The target is a helix-turn-helix domain protein.

Target sequence: MDKEIFVQNIKIYCALKGVKPTVACRESGVGTSFISDINRGQIPSVAKVQQLAQYLGCTVSDLLGETKAADQPAGSQDMFMELYKSLPPDRQLKAYLELLNLRGKE

Starting nanobody, numbered sequentially along its chain: QVQLQESGGGLVQPGGSLRLSCAASGSTLSRYLAGWYRQAPGKQREPVAISASESRTYYAEPVKGRFTISRDNAQNKVYLQMNSLKPEDTAVYYCWLMEKRGDPESWGQGTQVTVSS

Predicted starting complex, target first:
Amino acid sequence: MDKEIFVQNIKIYCALKGVKPTVACRESGVGTSFISDINRGQIPSVAKVQQLAQYLGCTVSDLLGETKAADQPAGSQDMFMELYKSLPPDRQLKAYLELLNLRGKE
Amino acid sequence: QVQLQESGGGLVQPGGSLRLSCAASGSTLSRYLAGWYRQAPGKQREPVAISASESRTYYAEPVKGRFTISRDNAQNKVYLQMNSLKPEDTAVYYCWLMEKRGDPESWGQGTQVTVSS
């Protein structure tokens, strides 16, 4: 995990939600020192990352930085994952279920 | 303190294009997340686009595919290319910076974009 990218992603998704990062950390319940602790080298718990992602309306993968922005050139598999990860969590679940339905539609 | 000056706003017909520029002074742009927000009359200021680096960009849903944010760290400038403009894009557009390592954010004074026939 790239800690600088992770912290940047927190700030980006806070900005897209229209909240300050300190407010997001407080209201999500991860604690107001969450970002500073990560900058000092602490590894965040999976539970806290999940709480923050849920509050921000994004995925854990969005915060971890596993997928670049949608304007990145990529193969068809990479393009699919970028589109999928750009969806809100509820629409990610819906897209997954629709893919399962298509695969098992018989 | 970083200072921000927007330019490039104006009146344009639907379907037209504009390019906004934001000049940053007093600090090095590479230290910042950079972005554009907009505020239409009677509405809250909303995010439009964010650049984390020359290759990492993020967009609000209403502008995806039509707007492109870019940055030039050497010249300390941030750009917003707006294509296929619609009347609902009419707003004051604000340049925004947030330090990557900290909490300070800075806002420009805004530039008016008006899309009308």
């Amino acid at each position: 995990m790239d800690k600088e990218i992770f912290v940047q992603n927190i700030k980006i998704y806070c900005a897209l939600k229209g909240v300050k990062p300190t407010v997001a950390c407080r209201e999500s319940g991860v604690g107001t020192s969450f970002i500073s602790d990560i900058n000092r080298g602490q590894i965040p718990s999976v539970a806290k990352v999940q709480q923050l992602a849920q509050y921000l309306g994004c995925t854990v993968s969005d915060l971890l930085g596993e997928t670049k922005a949608a304007d990145q050139p990529a193969g068809s598999q990479d393009m699919f994952m970028e589109l999928y990860k750009s969806l809100p969590p509820d629409r990610q679940l819906k897209a997954y279920l629709e893919l399962l339905n298509l695969r098992g539609k018989e | 303190q970083v200072q921000l000056q927007e330019s490039g706003g104006g009146l344009v017909q639907p379907g037209g294009s504009l390019r906004l520029s934001c000049a940053a002074s007093g600090s090095t742009l590479s230290r910042y997340l950079a972005g554009w927000y907009r505020q239409a009359p009677g509405k809250q200021r909303e995010p439009v686009a964010i650049s984390a680096s020359e290759s990492r960009t993020y967009y609000a849903e209403p502008v995806k595919g039509r707007f492109t944010i870019s940055r030039d760290n050497a010249q300390n400038k941030v750009y917003l290319q707006m294509n296929s403009l619609k009347p609902e894009d009419t707003a004051v557009y604000y340049c925004w910076l947030m330090e990557k390592r900290g909490d300070p954010e800075s806002w420009g004074q805004g530039t008016q974009v008006t899309v009308s026939s």

All structures and binding effects here are model predictions, and experiments might show otherwise.

Problem: Does Leu33Asn sacrifice predicted binding strength?

Solution: Yes, a great deal of it. Leu33 in CDR1 rests against target Lys11 and Ile12, whereas the mutant cannot be placed reliably on the target. A polar amide probably suits this greasy spot poorly. The starting nanobody remains the template, meaning the best design so far.

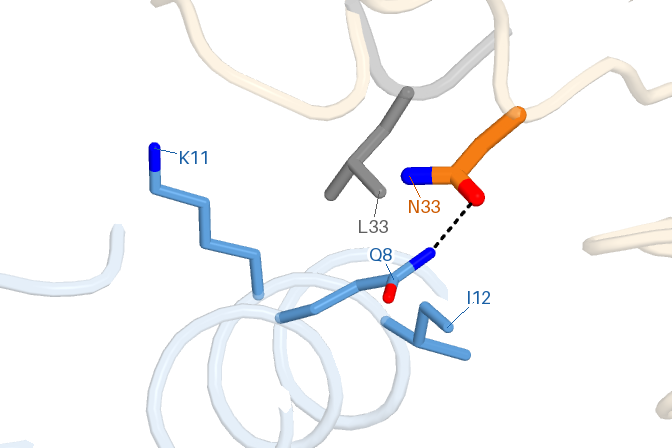
Leu33Asn beside target Gln8, Lys11 and Ile12, with the old side chain gray, the new one orange and target residues blue. Dashes in these pictures mark polar contacts in a single prediction; the text follows the consensus of the predictions, so the two can differ.

Problem: Could Ile50Leu with Thr57Leu, both in CDR2, cost the binder some of its grip?

Solution: No, the modelled grip tightens. Leu50 covers target Ile12, Ala15 and Leu16 just as isoleucine does, while position 57 has no lasting contact before or after. Binder Ala52 newly meets target Ile12, hinting at a snugger fit, but neither mutation can be credited alone. Both enter the template.

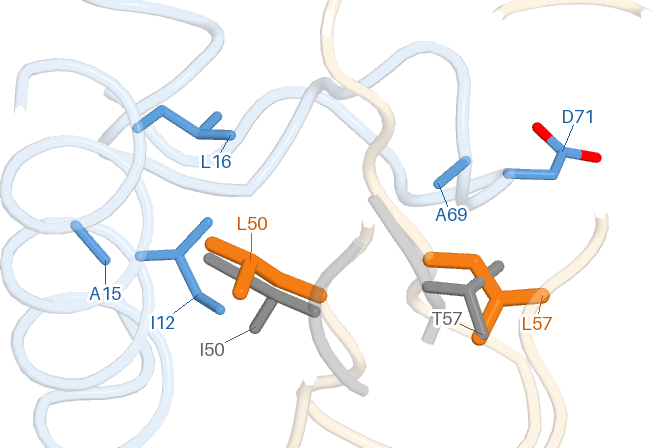
Ile50Leu and Thr57Leu with target Ile12, Ala15 and Leu16.

Problem: Is the Tyr58Trp mutant, in your view, a gain or a loss for binding?

Solution: A predicted gain. Tyr58 in CDR2 hydrogen-bonds to target Asn9 and lies against Ile12 and Tyr13. Tryptophan keeps that packing, reaches target Leu16 and hydrogen-bonds to Tyr13 instead. The broader ring seems to cover enough hydrophobic surface to outweigh binder Ala52 losing touch with target Ile12. Trp58 joins the template.

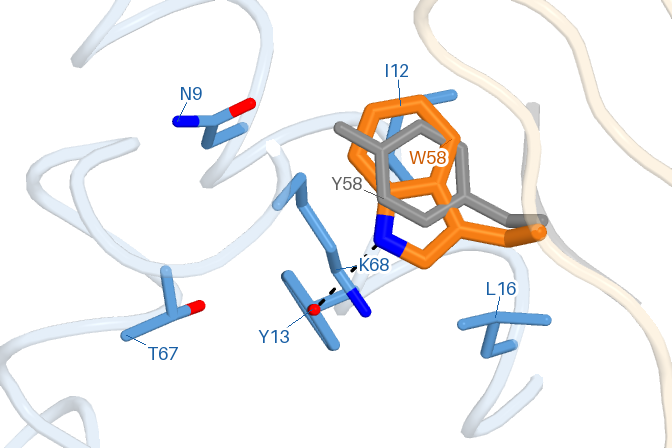
Tyr58Trp with target Asn9, Ile12, Tyr13 and Leu16.

Problem: Does Met98Trp with Pro104Ala, both in CDR3, disrupt association with the target?

Solution: No, computed association is promoted. Met98 leans on target Lys11, and tryptophan extends that contact to Pro21, although binder Leu50 lets go of target Ala15. Position 104 holds no steady contact either way. Aromatic rings pack well against proline, a plausible explanation, but Ala104 could also help by reshaping the loop. The template takes both.

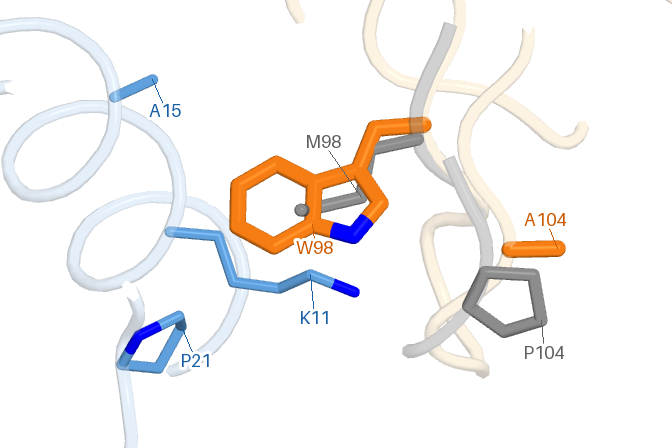
Met98Trp and Pro104Ala with target Lys11, Ala15 and Pro21.

Problem: What do Arg56Lys and Gly102Pro together do to affinity?

Solution: They lower predicted affinity sharply, leaving no trustworthy pose. Arg56 in CDR2 touches target Ile5 and hydrogen-bonds to Gln8 and Asn9, while the backbone of Gly102 in CDR3 bonds to target Lys11. Lysine offers fewer hydrogen-bonding options and proline stiffens the backbone, so either could be responsible. The template stands.

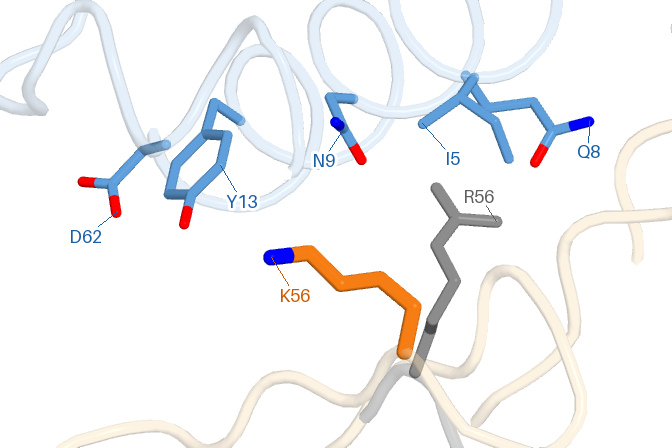
Arg56Lys, overlaid on the template's pose, near target Ile5, Gln8 and Asn9.

Problem: Could you tell me whether Leu50Tyr with Arg101Trp improves affinity?

Solution: No, expected affinity drops steeply, and the mutant finds no convincing placement. Leu50 sits against target Ile12 and Leu16, where tyrosine may be too bulky. Arg101 in CDR3 forms a salt bridge with target Glu4, which uncharged tryptophan cannot replace. Neither mutation is kept.

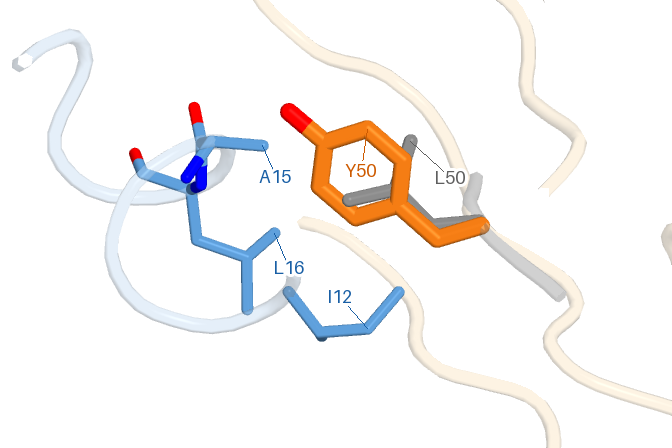
Leu50Tyr, overlaid on the template's pose, near target Ile12, Ala15 and Leu16.

Problem: Does Arg56His with Glu99Trp sacrifice binding strength?

Solution: Yes, predicted strength falls heavily, and the binding geometry becomes uncertain. Histidine may be too short to reproduce Arg56's bonds to target Gln8 and Asn9. Glu99 in CDR3 bonds to target Lys11 through its backbone, which tryptophan could in principle still do, though its bulk might disturb the loop. The template is unchanged.

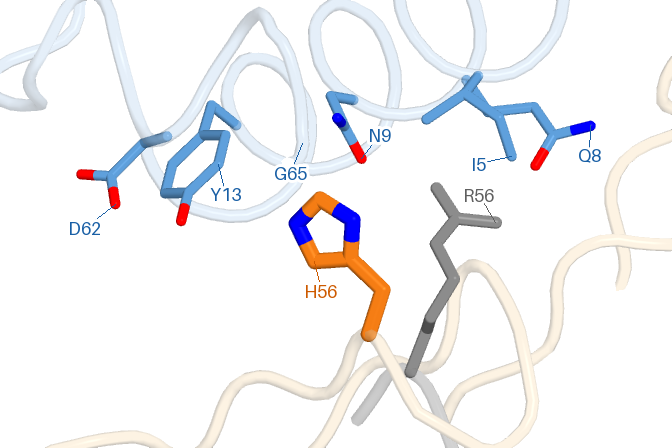
Arg56His, overlaid on the template's pose, near target Ile5, Gln8 and Asn9.

Problem: Could Leu33Phe with Leu50Phe cost the binder some of its grip?

Solution: Yes, the modelled grip loosens greatly, with no dependable pose. In the template, Leu33 meets target Gln8, Lys11 and Ile12, and Leu50 meets Ile12 and Leu16. Phenylalanine is still hydrophobic, so crowding around target Ile12 by one or both rings is the likelier trouble. Both leucines stay.

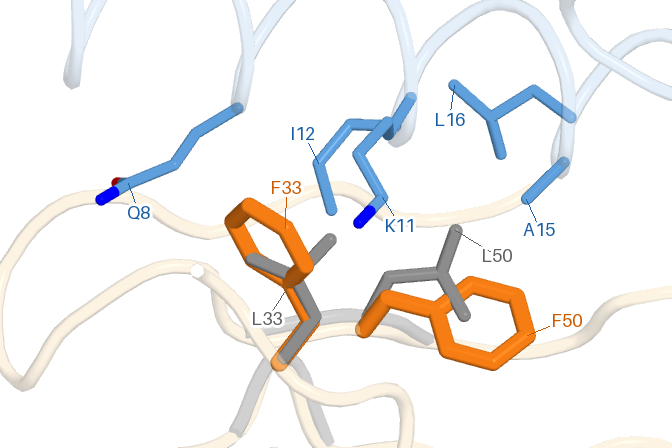
Leu33Phe and Leu50Phe, overlaid on the template's pose, near target Lys11, Ile12 and Leu16.

Problem: Would you call Glu99Tyr with Arg101Ile a gain or a loss for binding?

Solution: A large predicted loss. Tyr99 preserves the backbone hydrogen bond to target Lys11, but Ile101 gives up the salt bridge to target Glu4 and only grazes Lys11. The missing charge pair is the visible suspect, although the tyrosine may contribute. The mutant is set aside.

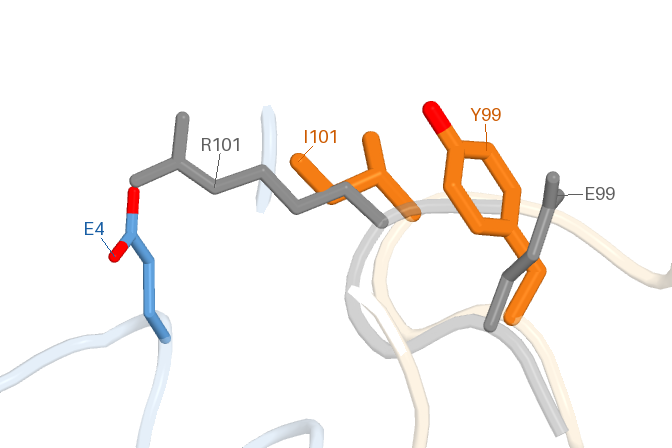
Glu99Tyr and Arg101Ile with target Glu4.

Problem: Does Leu50Ala with Trp98Arg disrupt association?

Solution: Yes, computed association is badly disrupted, and no credible pose emerges. Alanine probably leaves a gap where Leu50 meets target Ile12 and Leu16. Arginine removes the ring lying on target Lys11 and Pro21, and its positive charge may repel that lysine. Either could be enough, and the template keeps neither.

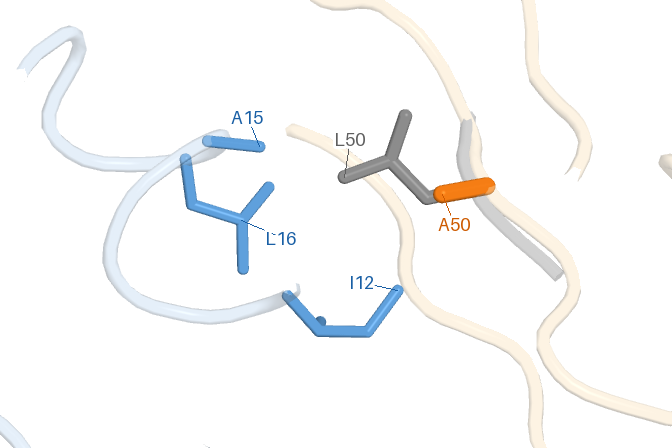
Leu50Ala, overlaid on the template's pose, near target Ile12, Ala15 and Leu16.

Problem: What does Trp58Phe with Lys100Arg do to affinity?

Solution: It lowers predicted affinity markedly, and the binder's position is left in doubt. Phenylalanine offers less surface to target Ile12, Tyr13 and Leu16, and cannot make Trp58's hydrogen bond to Tyr13. Lys100 in CDR3 rests on target Gln8, where arginine keeps the charge but may fit differently. The template carries on unaltered.

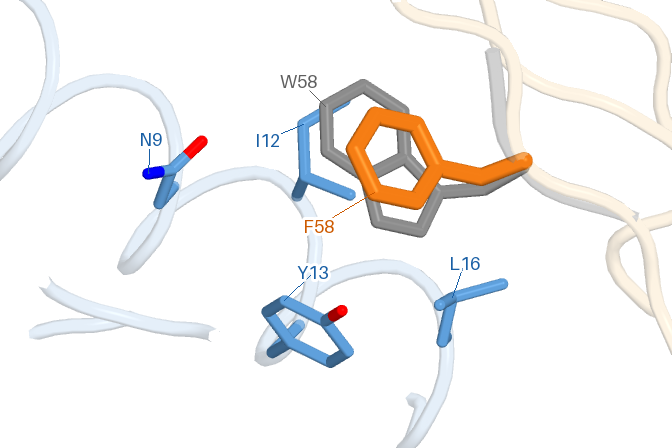
Trp58Phe, overlaid on the template's pose, near target Ile12, Tyr13 and Leu16.

Problem: I'd be obliged to know whether Trp58Tyr with Arg101Asn improves affinity.

Solution: No, expected affinity drops a long way. Tyr58 packs against target Ile12 and Tyr13 and bonds to Asn9 again, but loses Leu16 and the bond to Tyr13. Binder Ala52 returns to target Ile12. Asn101 merely brushes target Lys11, with no bridge to Glu4. Tyrosine has already proved the poorer choice at 58, and the lost salt bridge probably adds to the cost. Neither mutation is adopted.

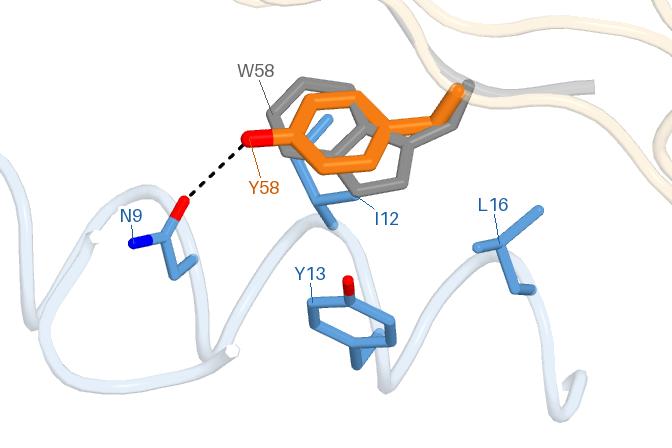
Trp58Tyr with target Asn9, Ile12, Tyr13 and Leu16.

Problem: Does Trp96Phe with Arg101Ser sacrifice binding strength?

Solution: Yes, much predicted strength goes, along with any reliable pose. Trp96 in CDR3 lies against target Ala15, which a smaller ring may struggle to reach, and serine cannot form a salt bridge with target Glu4. Their shares of the loss cannot be separated. The template holds.

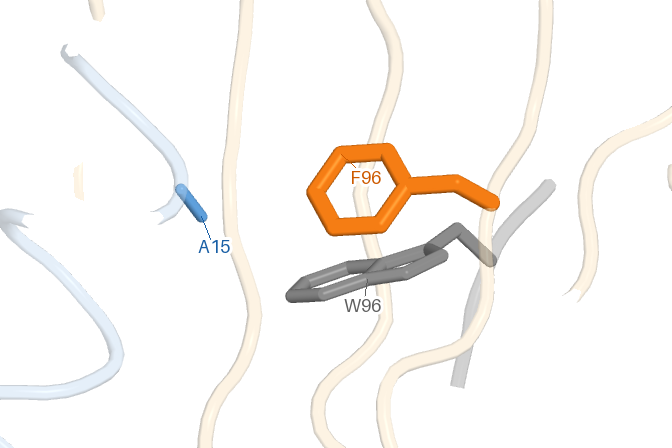
Trp96Phe with target Ala15.

Problem: Could Leu50Pro with Arg56Phe cost the binder some of its grip?

Solution: Yes, the modelled grip slackens severely, and the mutant has no well-defined placement. Proline may distort the strand that presents Leu50 to target Ile12 and Leu16. Phenylalanine might still touch target Ile5, but its ring cannot supply Arg56's bonds to Gln8 and Asn9. Both mutations are dropped.

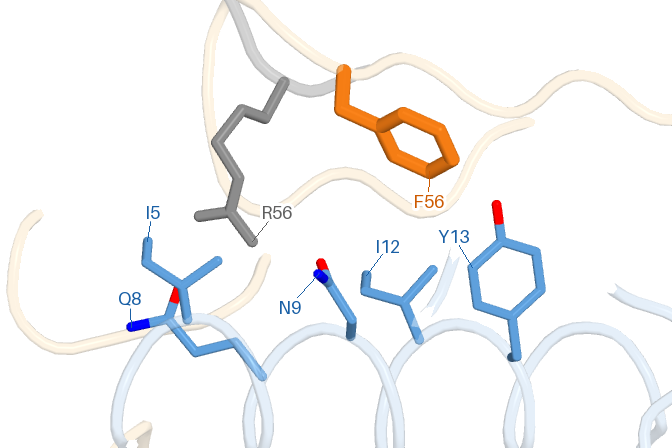
Arg56Phe, overlaid on the template's pose, near target Ile5, Gln8 and Asn9.

Problem: Is Leu33Tyr with Ala52Asn a gain or a loss for binding?

Solution: A heavy predicted loss, with no pose to rely on. Tyrosine may overfill Leu33's space against target Gln8, Lys11 and Ile12. Ala52 in CDR2 only skims target Gln8, but could lack room for a larger polar residue. The template remains as it is.

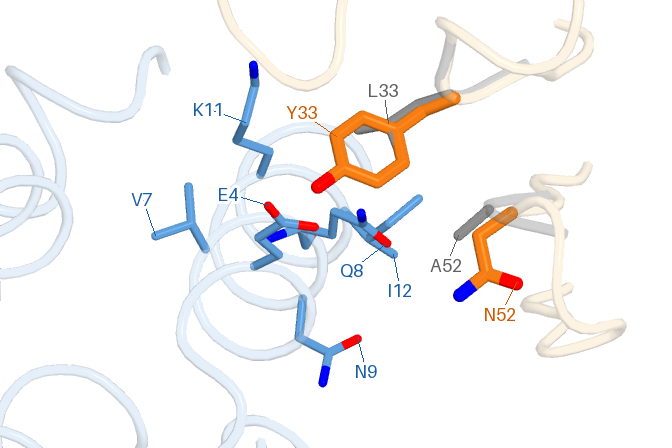
Leu33Tyr and Ala52Asn, overlaid on the template's pose, near target Gln8, Lys11 and Ile12.

Problem: Does Arg56Lys alone disrupt association?

Solution: Yes, computed association suffers greatly, and the pose becomes uncertain even without Gly102Pro. Positive charge is apparently not enough here. Arginine's flat guanidinium group can donate hydrogen bonds to target Gln8 and Asn9 at once, which lysine's single amine probably cannot match. Arg56 stays in the template.

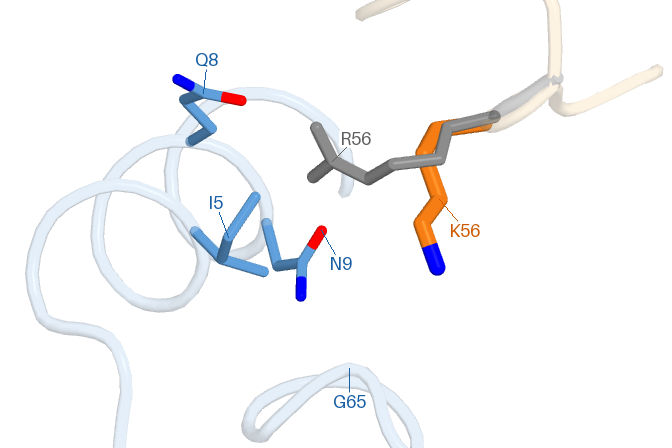
Arg56Lys, overlaid on the template's pose, near target Ile5, Gln8 and Asn9.

Problem: What does Trp96Met do to affinity?

Solution: It lowers predicted affinity substantially. Trp96 rests on target Ala15, whereas methionine makes no lasting contact with the target. Binder Trp98 picks up Ala15 without making good the loss, suggesting that the large, rigid ring at 96 may also brace its neighbors. The template keeps Trp96.

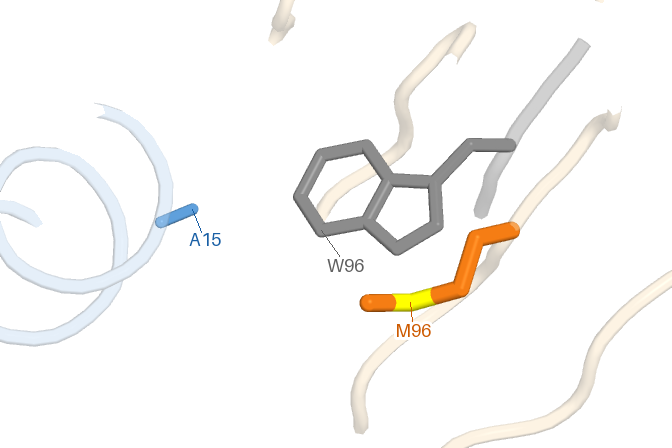
Trp96Met with target Ala15.

The best design carries Ile50Leu, Thr57Leu, Tyr58Trp, Met98Trp and Pro104Ala. It is predicted to bind far better than the starting nanobody, through a confidently modelled interface.

Final sequence: QVQLQESGGGLVQPGGSLRLSCAASGSTLSRYLAGWYRQAPGKQREPVALSASESRLWYAEPVKGRFTISRDNAQNKVYLQMNSLKPEDTAVYYCWLWEKRGDAESWGQGTQVTVSS

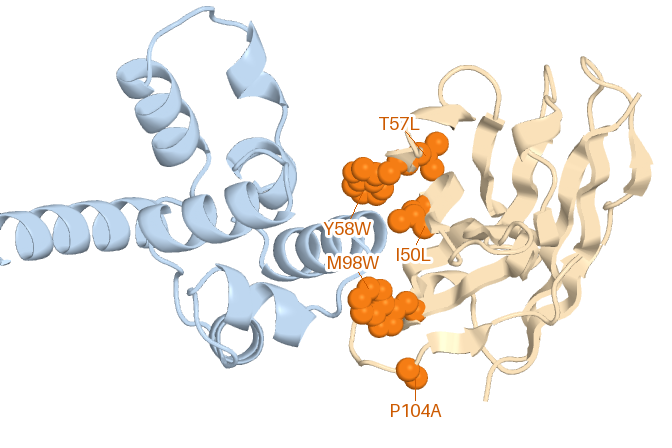
The whole final complex, with the target pale blue, the binder pale orange and side chains that differ from the start as orange spheres.

The predictions favor a binder that covers the target's helical face around Ile12, Ala15 and Leu16 with well-sized hydrophobic side chains. On the binder, that means leucine at 33 and 50, with framework Pro47 against target Leu16. It also means tryptophan at 58 for target Ile12, Tyr13 and Leu16, at 96 for Ala15, and at 98 for Lys11 and Pro21.

Around this core, the predictions favor binder Arg56 bonding to target Gln8 and Asn9, and Arg101 pairing with target Glu4. The CDR3 loop should keep Lys100 against target Gln8 and offer the backbones of Glu99 and Gly102 to target Lys11.

The clearest mutations to avoid, each tested alone, are Leu33Asn, Arg56Lys and Trp96Met. Aromatic rings at binder 33 or 50, alanine or proline at 50, smaller rings at 58 and uncharged residues at 101 also look unfavorable, though that evidence comes mostly from paired mutations.